Side-chain recognition between a minibinder and a cell division protein

The target is a cell division protein, or possibly one domain of it, and the binder is a helical protein of 89 residues.

Target sequence: MALIHLETFIQAPAARCFDLSLNVDAHSQSLSKSHERPVAGVTSGMMKLGDTVTWEATHFGIRQHLTSEITVYKRPTRFTDEMVKGAFHEIKHSHEFVPQSEGTLMIDEFRFRAPLGVLGRLAEMLFLTQYMKKQLLIRNAYLKQTAEAEEVRAI

Starting binder: EEEEEFERLFLENPAEGWELFLLFLEAVREIMRNGGSEEEREAIRAMARATFRLENATDPEERRRLRRELRAMFLRFIRRYRRRRRRRR

In silico complex, binder last:
Amino acid sequence: MALIHLETFIQAPAARCFDLSLNVDAHSQSLSKSHERPVAGVTSGMMKLGDTVTWEATHFGIRQHLTSEITVYKRPTRFTDEMVKGAFHEIKHSHEFVPQSEGTLMIDEFRFRAPLGVLGRLAEMLFLTQYMKKQLLIRNAYLKQTAEAEEVRAI
Amino acid sequence: EEEEEFERLFLENPAEGWELFLLFLEAVREIMRNGGSEEEREAIRAMARATFRLENATDPEERRRLRRELRAMFLRFIRRYRRRRRRRR
């Protein structure tokens, strides 16, 4: 099982970070360069416990579909989404939002397993984990920028 | 040298790195279905063993060394296969 752990400090309240992370429209905007868009399930607005969304995206020149479900939901502190259908053997992404004196520490634990047995594990070790980490960093940078901009406007 | 090239391809230019991995998958399929040289088969087995070794390693320094070795094996294998494939135009 491949694991990516990220920590991102966001100068915004935990609830804003939490809600933005579950906003399907914000997610689409954060990865627009990969042409990621929702095509089934909750296709706009906010996801809640048990909700699913099917994402269509282009990765490595290949159009793919991935369906995720919200399996843990504890606003504003944490939620988990898990792949229920897609090209991977397993994906589980836990999100945690820890209040700090000047903002929120957002913690990502992204676990995945590529298909094809040993060949998949080879891909995980060669490059795929780094590729996934890059995509998460792009998403997190967008969320940070957006949450912080909204906080300034609210004042 | 080989680690630097791997980093350039997969970390800096992931689309190019992915194309090489797809070619690798094609190479493995061809060799396993149609028979390759014993050297080609052993290279695939060696990479599988290195992958398993890396999965079970817990020491960070050993993991870095094994990963470099695996990446070098991959690049040498795929360069050799690309030369063989070009001869079949």

The site is largely hydrophobic. The target's helices supply V118, L119, L122, A123, M125, L126 and Y131, along with the polar R121, Q130 and K134. Its loops add F60, F88, L116 and F127, and a strand presents H59. All structures and binding effects described here come from computation, not experiment. Each trial modifies the working design, meaning the best design so far, and is compared with it.

Trial 1. The model's verdict on F6L+A48P+E55G+R71A is impaired binding. In the starting binder, F6 rests on target L126, A48 grazes V118, E55 forms a salt bridge with R121, and R71 hydrogen-bonds to Q130 and the L126 backbone. The variant has no reliable pose. Lost polar partners and helix disruption by proline and glycine are plausible causes, but cannot be separated.

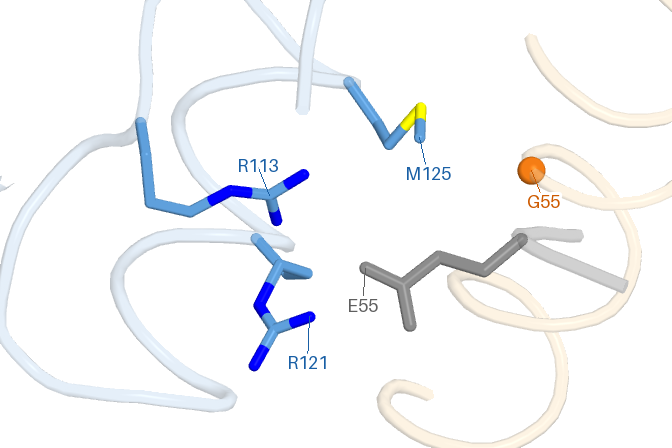
E55G beside target R113, R121 and M125, with the old side chain gray, the new one orange and target residues blue. Throughout, dashed lines are the polar contacts of just the one model drawn; the text follows the consensus of the predictions, so the two can differ.

Trial 2. What G17T does to predicted binding is improve it greatly. Glycine in helix 2 makes no steady contact, whereas threonine lies against target F127 and Y131. Nearby, binder W18 gains Y131, E19 gains H59 and F21 gains F88, although the T51 contact with R121 and the F74 contact with L126 lapse. A small branched side chain apparently fills a gap beside the aromatic rings. G17T enters the working design.

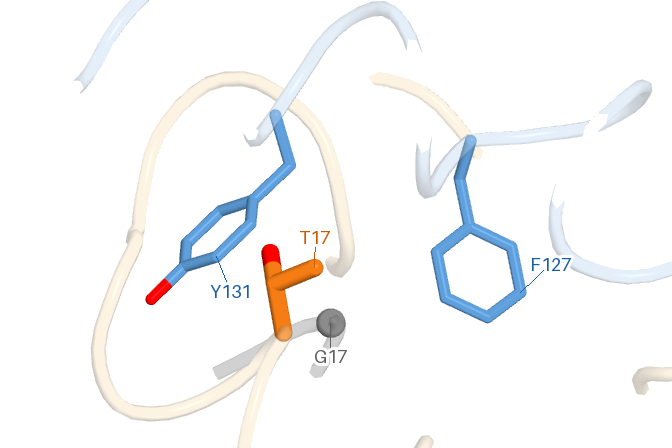
G17T with target F127 and Y131, the old binder laid onto the new pose.

Trial 3. In the modelled complex, F6K+F10Y+W18I+T51V binds less favorably than the working design. Binder F6 and F10 both cover target F127, and their more polar replacements make no steady contact. I18 still touches H59 and Y131 but lacks tryptophan's contact with F88 and hydrogen bond to H59. V51 keeps threonine's partners. Reduced hydrophobic coverage may explain the decline, though no substitution is isolated.

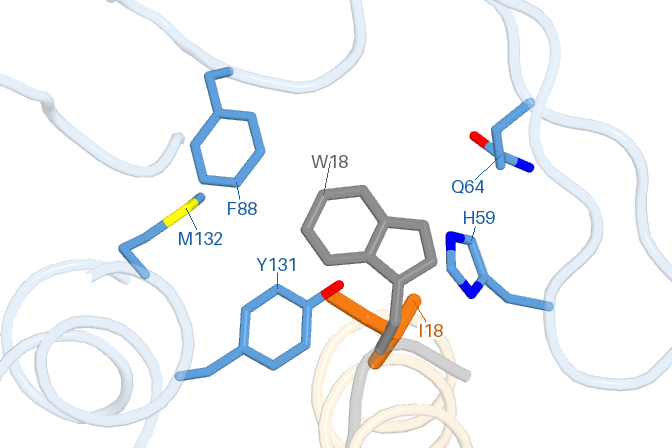
W18I among target H59, Q64, F88, Y131 and M132.

Trial 4. Carrying L11D, the binder is predicted to perform about as well as before. Aspartate gives up leucine's contact with target Q130 but retains the hydrogen bond to K134, which uses the binder's backbone. The leucine side chain therefore seems dispensable. The working design keeps L11.

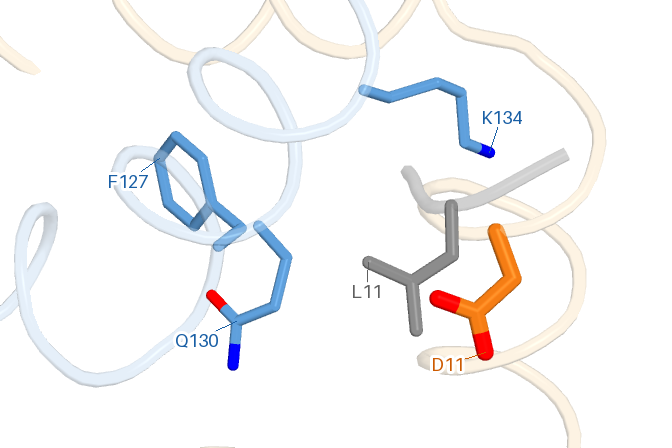
L11D near target F127, Q130 and K134.

Trial 5. A15Y+F52I+E55W+F74K is expected to weaken the complex severely. In the working design, A15 has no steady partner, F52 touches target V118, E55 pairs with R121, and F74 lies on L122 and F127. No dependable pose emerges for the variant. Removing the salt bridge and bringing a charge to a hydrophobic patch could both contribute.

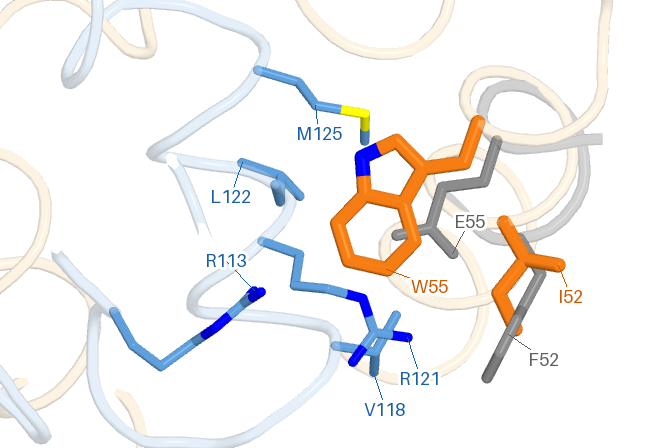
E55W and F52I near target R113, V118, R121, L122 and M125, the variant laid onto the earlier design's pose.

Trial 6. The model returns greatly impaired binding for F21V. This phenylalanine in helix 2 nestles among target F88, A114, A123, F127 and L128, while valine reaches only F127 and L128. Binder L11 also loses its hydrogen bond to K134. Hydrophobic character alone appears insufficient here, and the side chain probably has to fill the pocket.

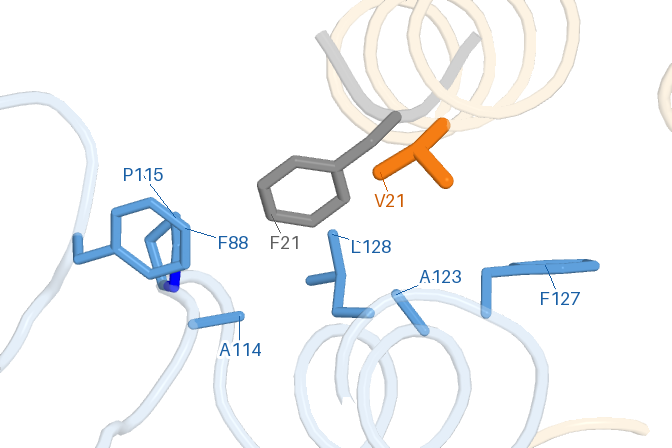
F21V among target F88, A114, P115, A123, F127 and L128.

Trial 7. The computed effect of E55Y is to reduce binding sharply. Glutamate in helix 3 lies along target R121 and M125 and pairs its carboxylate with the arginine. Tyrosine is bulkier and uncharged, and the variant cannot be placed with confidence. This lone substitution suggests that the ion pair helps to position the binder.

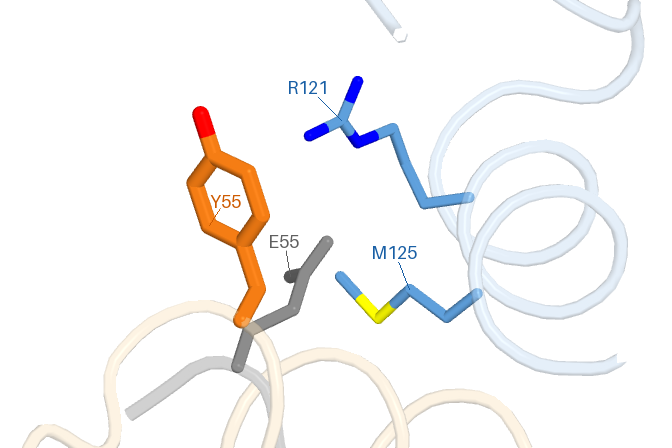
E55Y beside target R121 and M125.

Trial 8. In the modelled complex, A15V binds about as favorably as the working design. Alanine has no steady contact, and valine merely brushes target H59. The added methyl groups presumably bury too little surface to matter, and A15 stays.

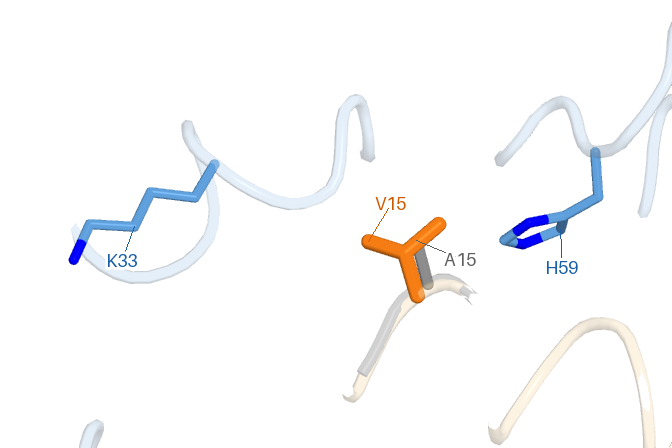
A15V near target K33 and H59.

Trial 9. With V28M, the binder is predicted to be much weaker. Both side chains touch target L116 and L119, but neighboring binder R29 loses its contact with L116. The contacts do not fully explain so large a drop. The longer methionine may crowd a space that suits compact valine.

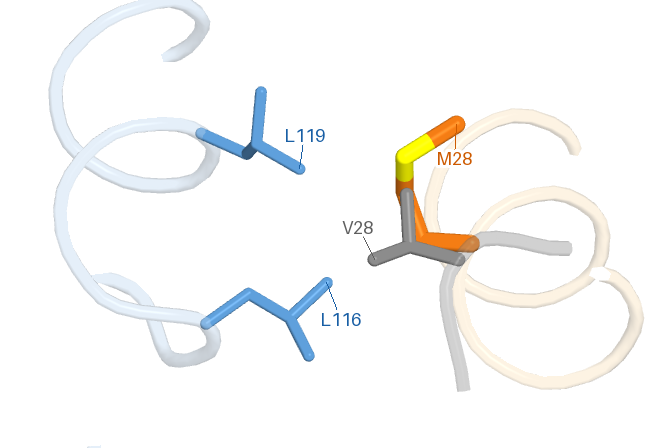
V28M against target L116 and L119.

Trial 10. A15R+F21G+E55D+R71G is expected to weaken the complex greatly. It removes the F21 ring from its pocket, shortens the acid facing target R121, takes away the R71 side chain that touches L126, and adds a charge at position 15. No trustworthy pose results. The damage agrees with trial 6, although F21G cannot be blamed alone.

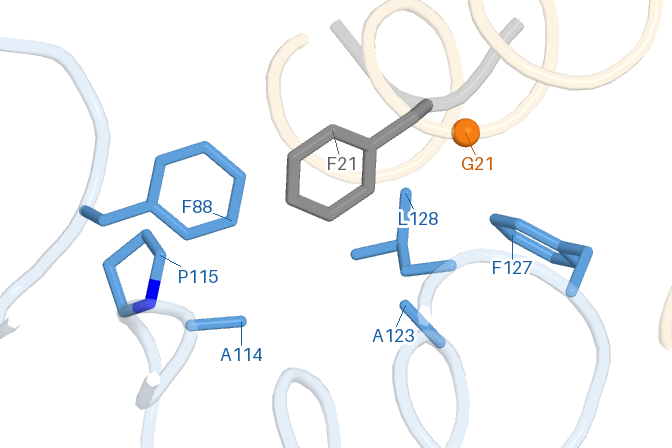
F21G among target F88, A114, P115, A123, F127 and L128.

Trial 11. For E16L+M47P+T51V+E55Y, the model gives severely impaired binding. Binder E16 has no steady contact, while M47 and T51 both meet target L122. The variant's placement is uncertain. E55Y is already very costly by itself, and proline may additionally distort helix 3.

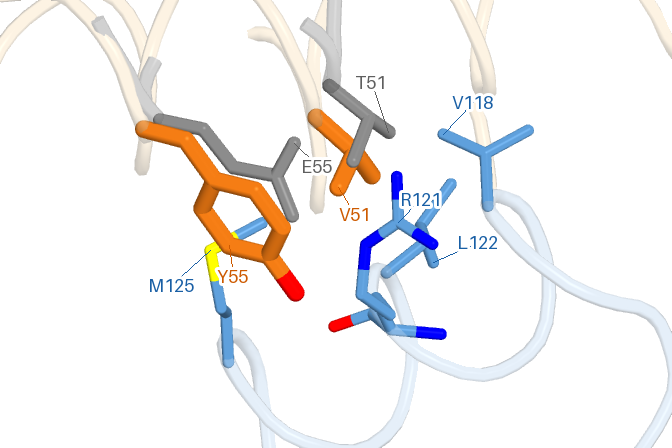
E55Y and T51V near target V118, R121, L122 and M125, the variant laid onto the earlier design's pose.

Trial 12. What E55D does to predicted binding is reduce it. Aspartate preserves both the salt bridge to target R121 and the contact with M125, so the contacts offer no clear explanation. The penalty is smaller than for tyrosine, suggesting that charge matters and that glutamate's extra methylene provides a more comfortable reach.

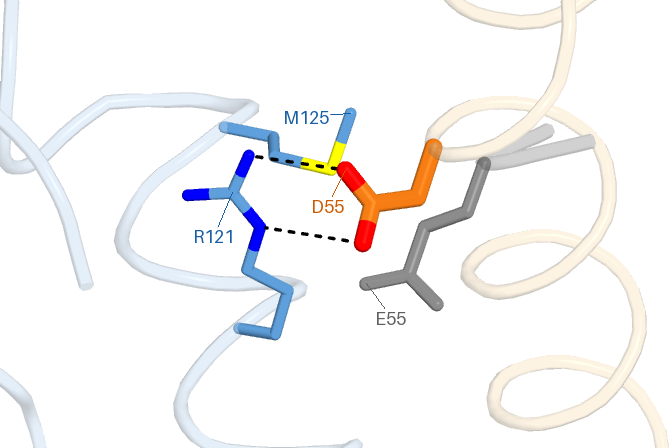
E55D beside target R121 and M125.

Trial 13. In the modelled complex, A15V+E16Y+I44Y+R67W binds far less favorably than the working design. Binder I44 ordinarily touches target L119, and R67 hydrogen-bonds to the M125 backbone. The variant has no well-defined pose. Since A15V alone is neutral, suspicion falls on the new aromatic residues, which may crowd the interface or displace that bond.

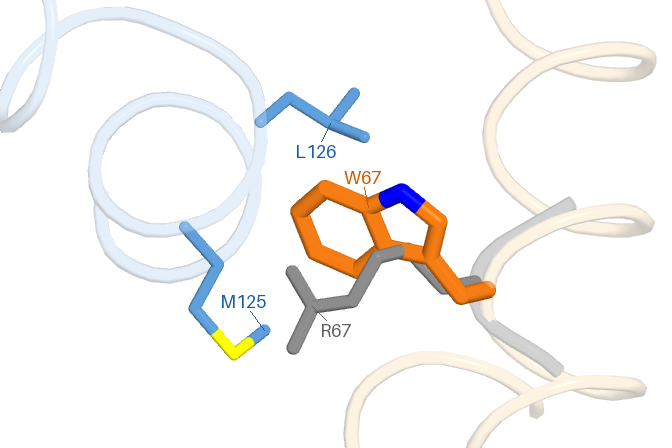
R67W near target M125 and L126.

Trial 14. Carrying F21R, the binder is predicted to be far weaker. Arginine replaces the ring seated among target F88, A123, F127 and L128, and no credible pose remains. Burying a charge in these nonpolar surroundings is probably costly. Together with the valine and glycine variants, this points to a need for both bulk and hydrophobicity.

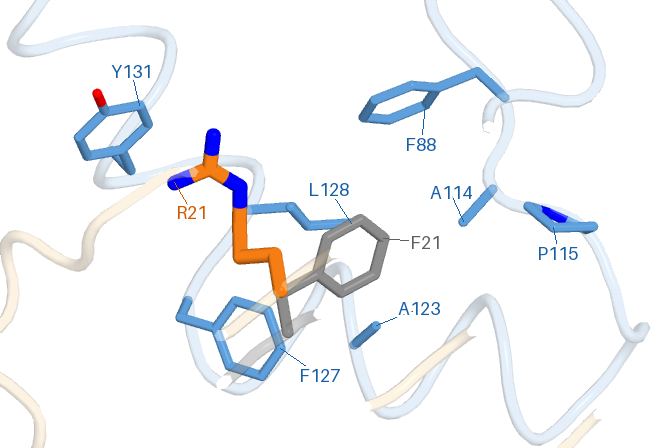
F21R among target F88, A114, P115, A123, F127, L128 and Y131.

Trial 15. F24Y is expected to strengthen the complex. Tyrosine keeps phenylalanine's contact with target L119 and adds a hydrogen bond to that residue's backbone, while binder F74 regains L126. The hydroxyl likely helps because it finds a polar partner without sacrificing the ring's packing. F24Y joins G17T in the working design.

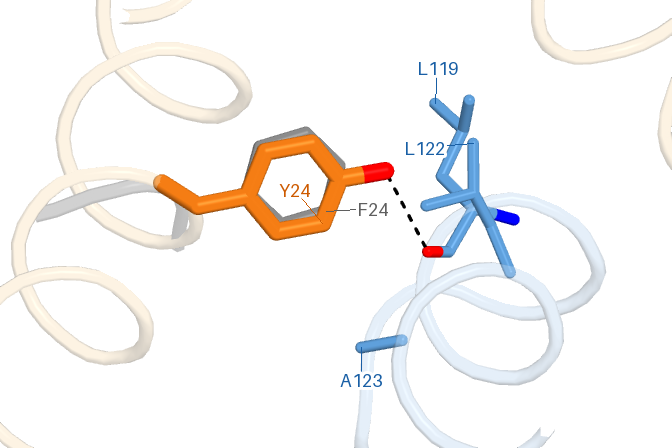
F24Y beside target L119, L122 and A123.

Trial 16. The model reports essentially unaltered binding for E38P. Neither residue makes steady contact with the target at this position in helix 3, which probably explains why even proline is tolerated. E38 is retained.

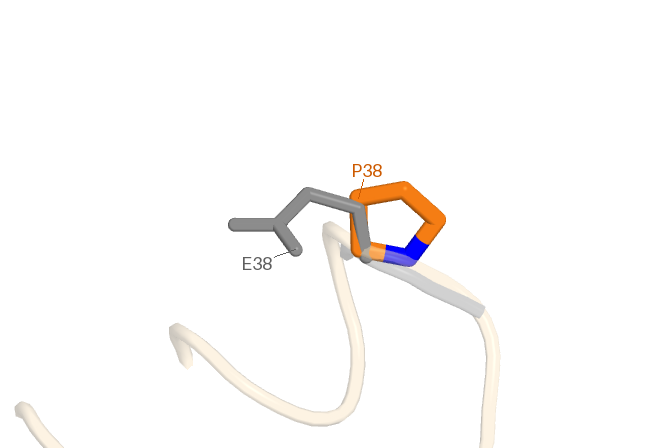
E38P, with no target residue close enough to be drawn.

Trial 17. The computed effect of W18M+F52R+R67K+R79A is to improve binding. M18 preserves tryptophan's contacts with target H59, F88 and Y131, including the F88 contact that isoleucine misses. R52 lies against V118, which phenylalanine by now only skims. K67 keeps the hydrogen bond to the M125 backbone and adds contact with L126. Position 79 has no steady partner in either form. Long, flexible side chains may fit these surfaces better, but the credit belongs to the set, which is carried forward whole.

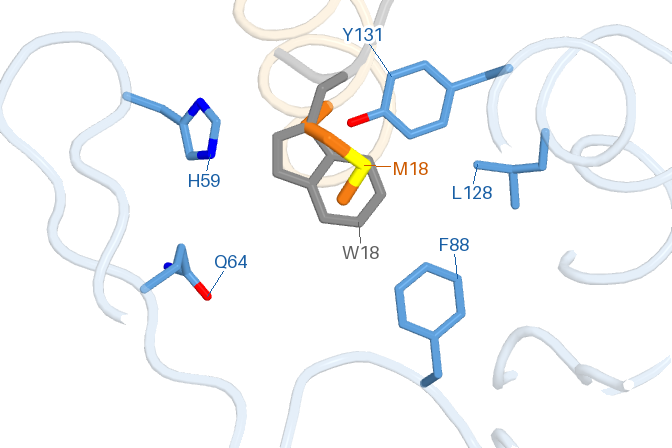
W18M among target H59, Q64, F88, L128 and Y131.

The best design overall carries G17T+W18M+F24Y+F52R+R67K+R79A. It is predicted to bind far better than the starting binder, with a confidently modelled interface.

Final binder: EEEEEFERLFLENPAETMELFLLYLEAVREIMRNGGSEEEREAIRAMARATRRLENATDPEERRRLKRELRAMFLRFIARYRRRRRRRR

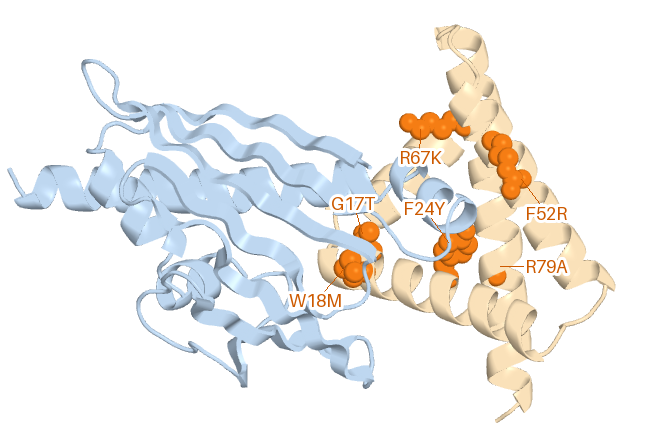
The whole final complex, with the target pale blue, the binder pale orange and side chains that differ from the start as orange spheres.

The predictions favor close hydrophobic packing supported by well-placed polar groups. Binder helix 2 carries much of the interface. It does best with threonine at 17 against target F127 and Y131, a large nonpolar ring at 21 in the pocket between F88 and A123, tyrosine at 24 bonding to the L119 backbone, and compact valine at 28 beside L116. In helix 3, glutamate at 55 is the preferred partner for target R121.

Evidence from combined substitutions is less direct. It favors keeping binder F6, F10 and F74 over target L126 and F127, a side chain at 18 that reaches F88, and a hydrogen-bond donor at 67 for the M125 backbone. Binder positions 11, 15 and 38 tolerate the single changes tried, without gain. The predictions argue against shrinking or charging position 21, lengthening position 28, and shortening the acid at 55 or exchanging it for an aromatic ring.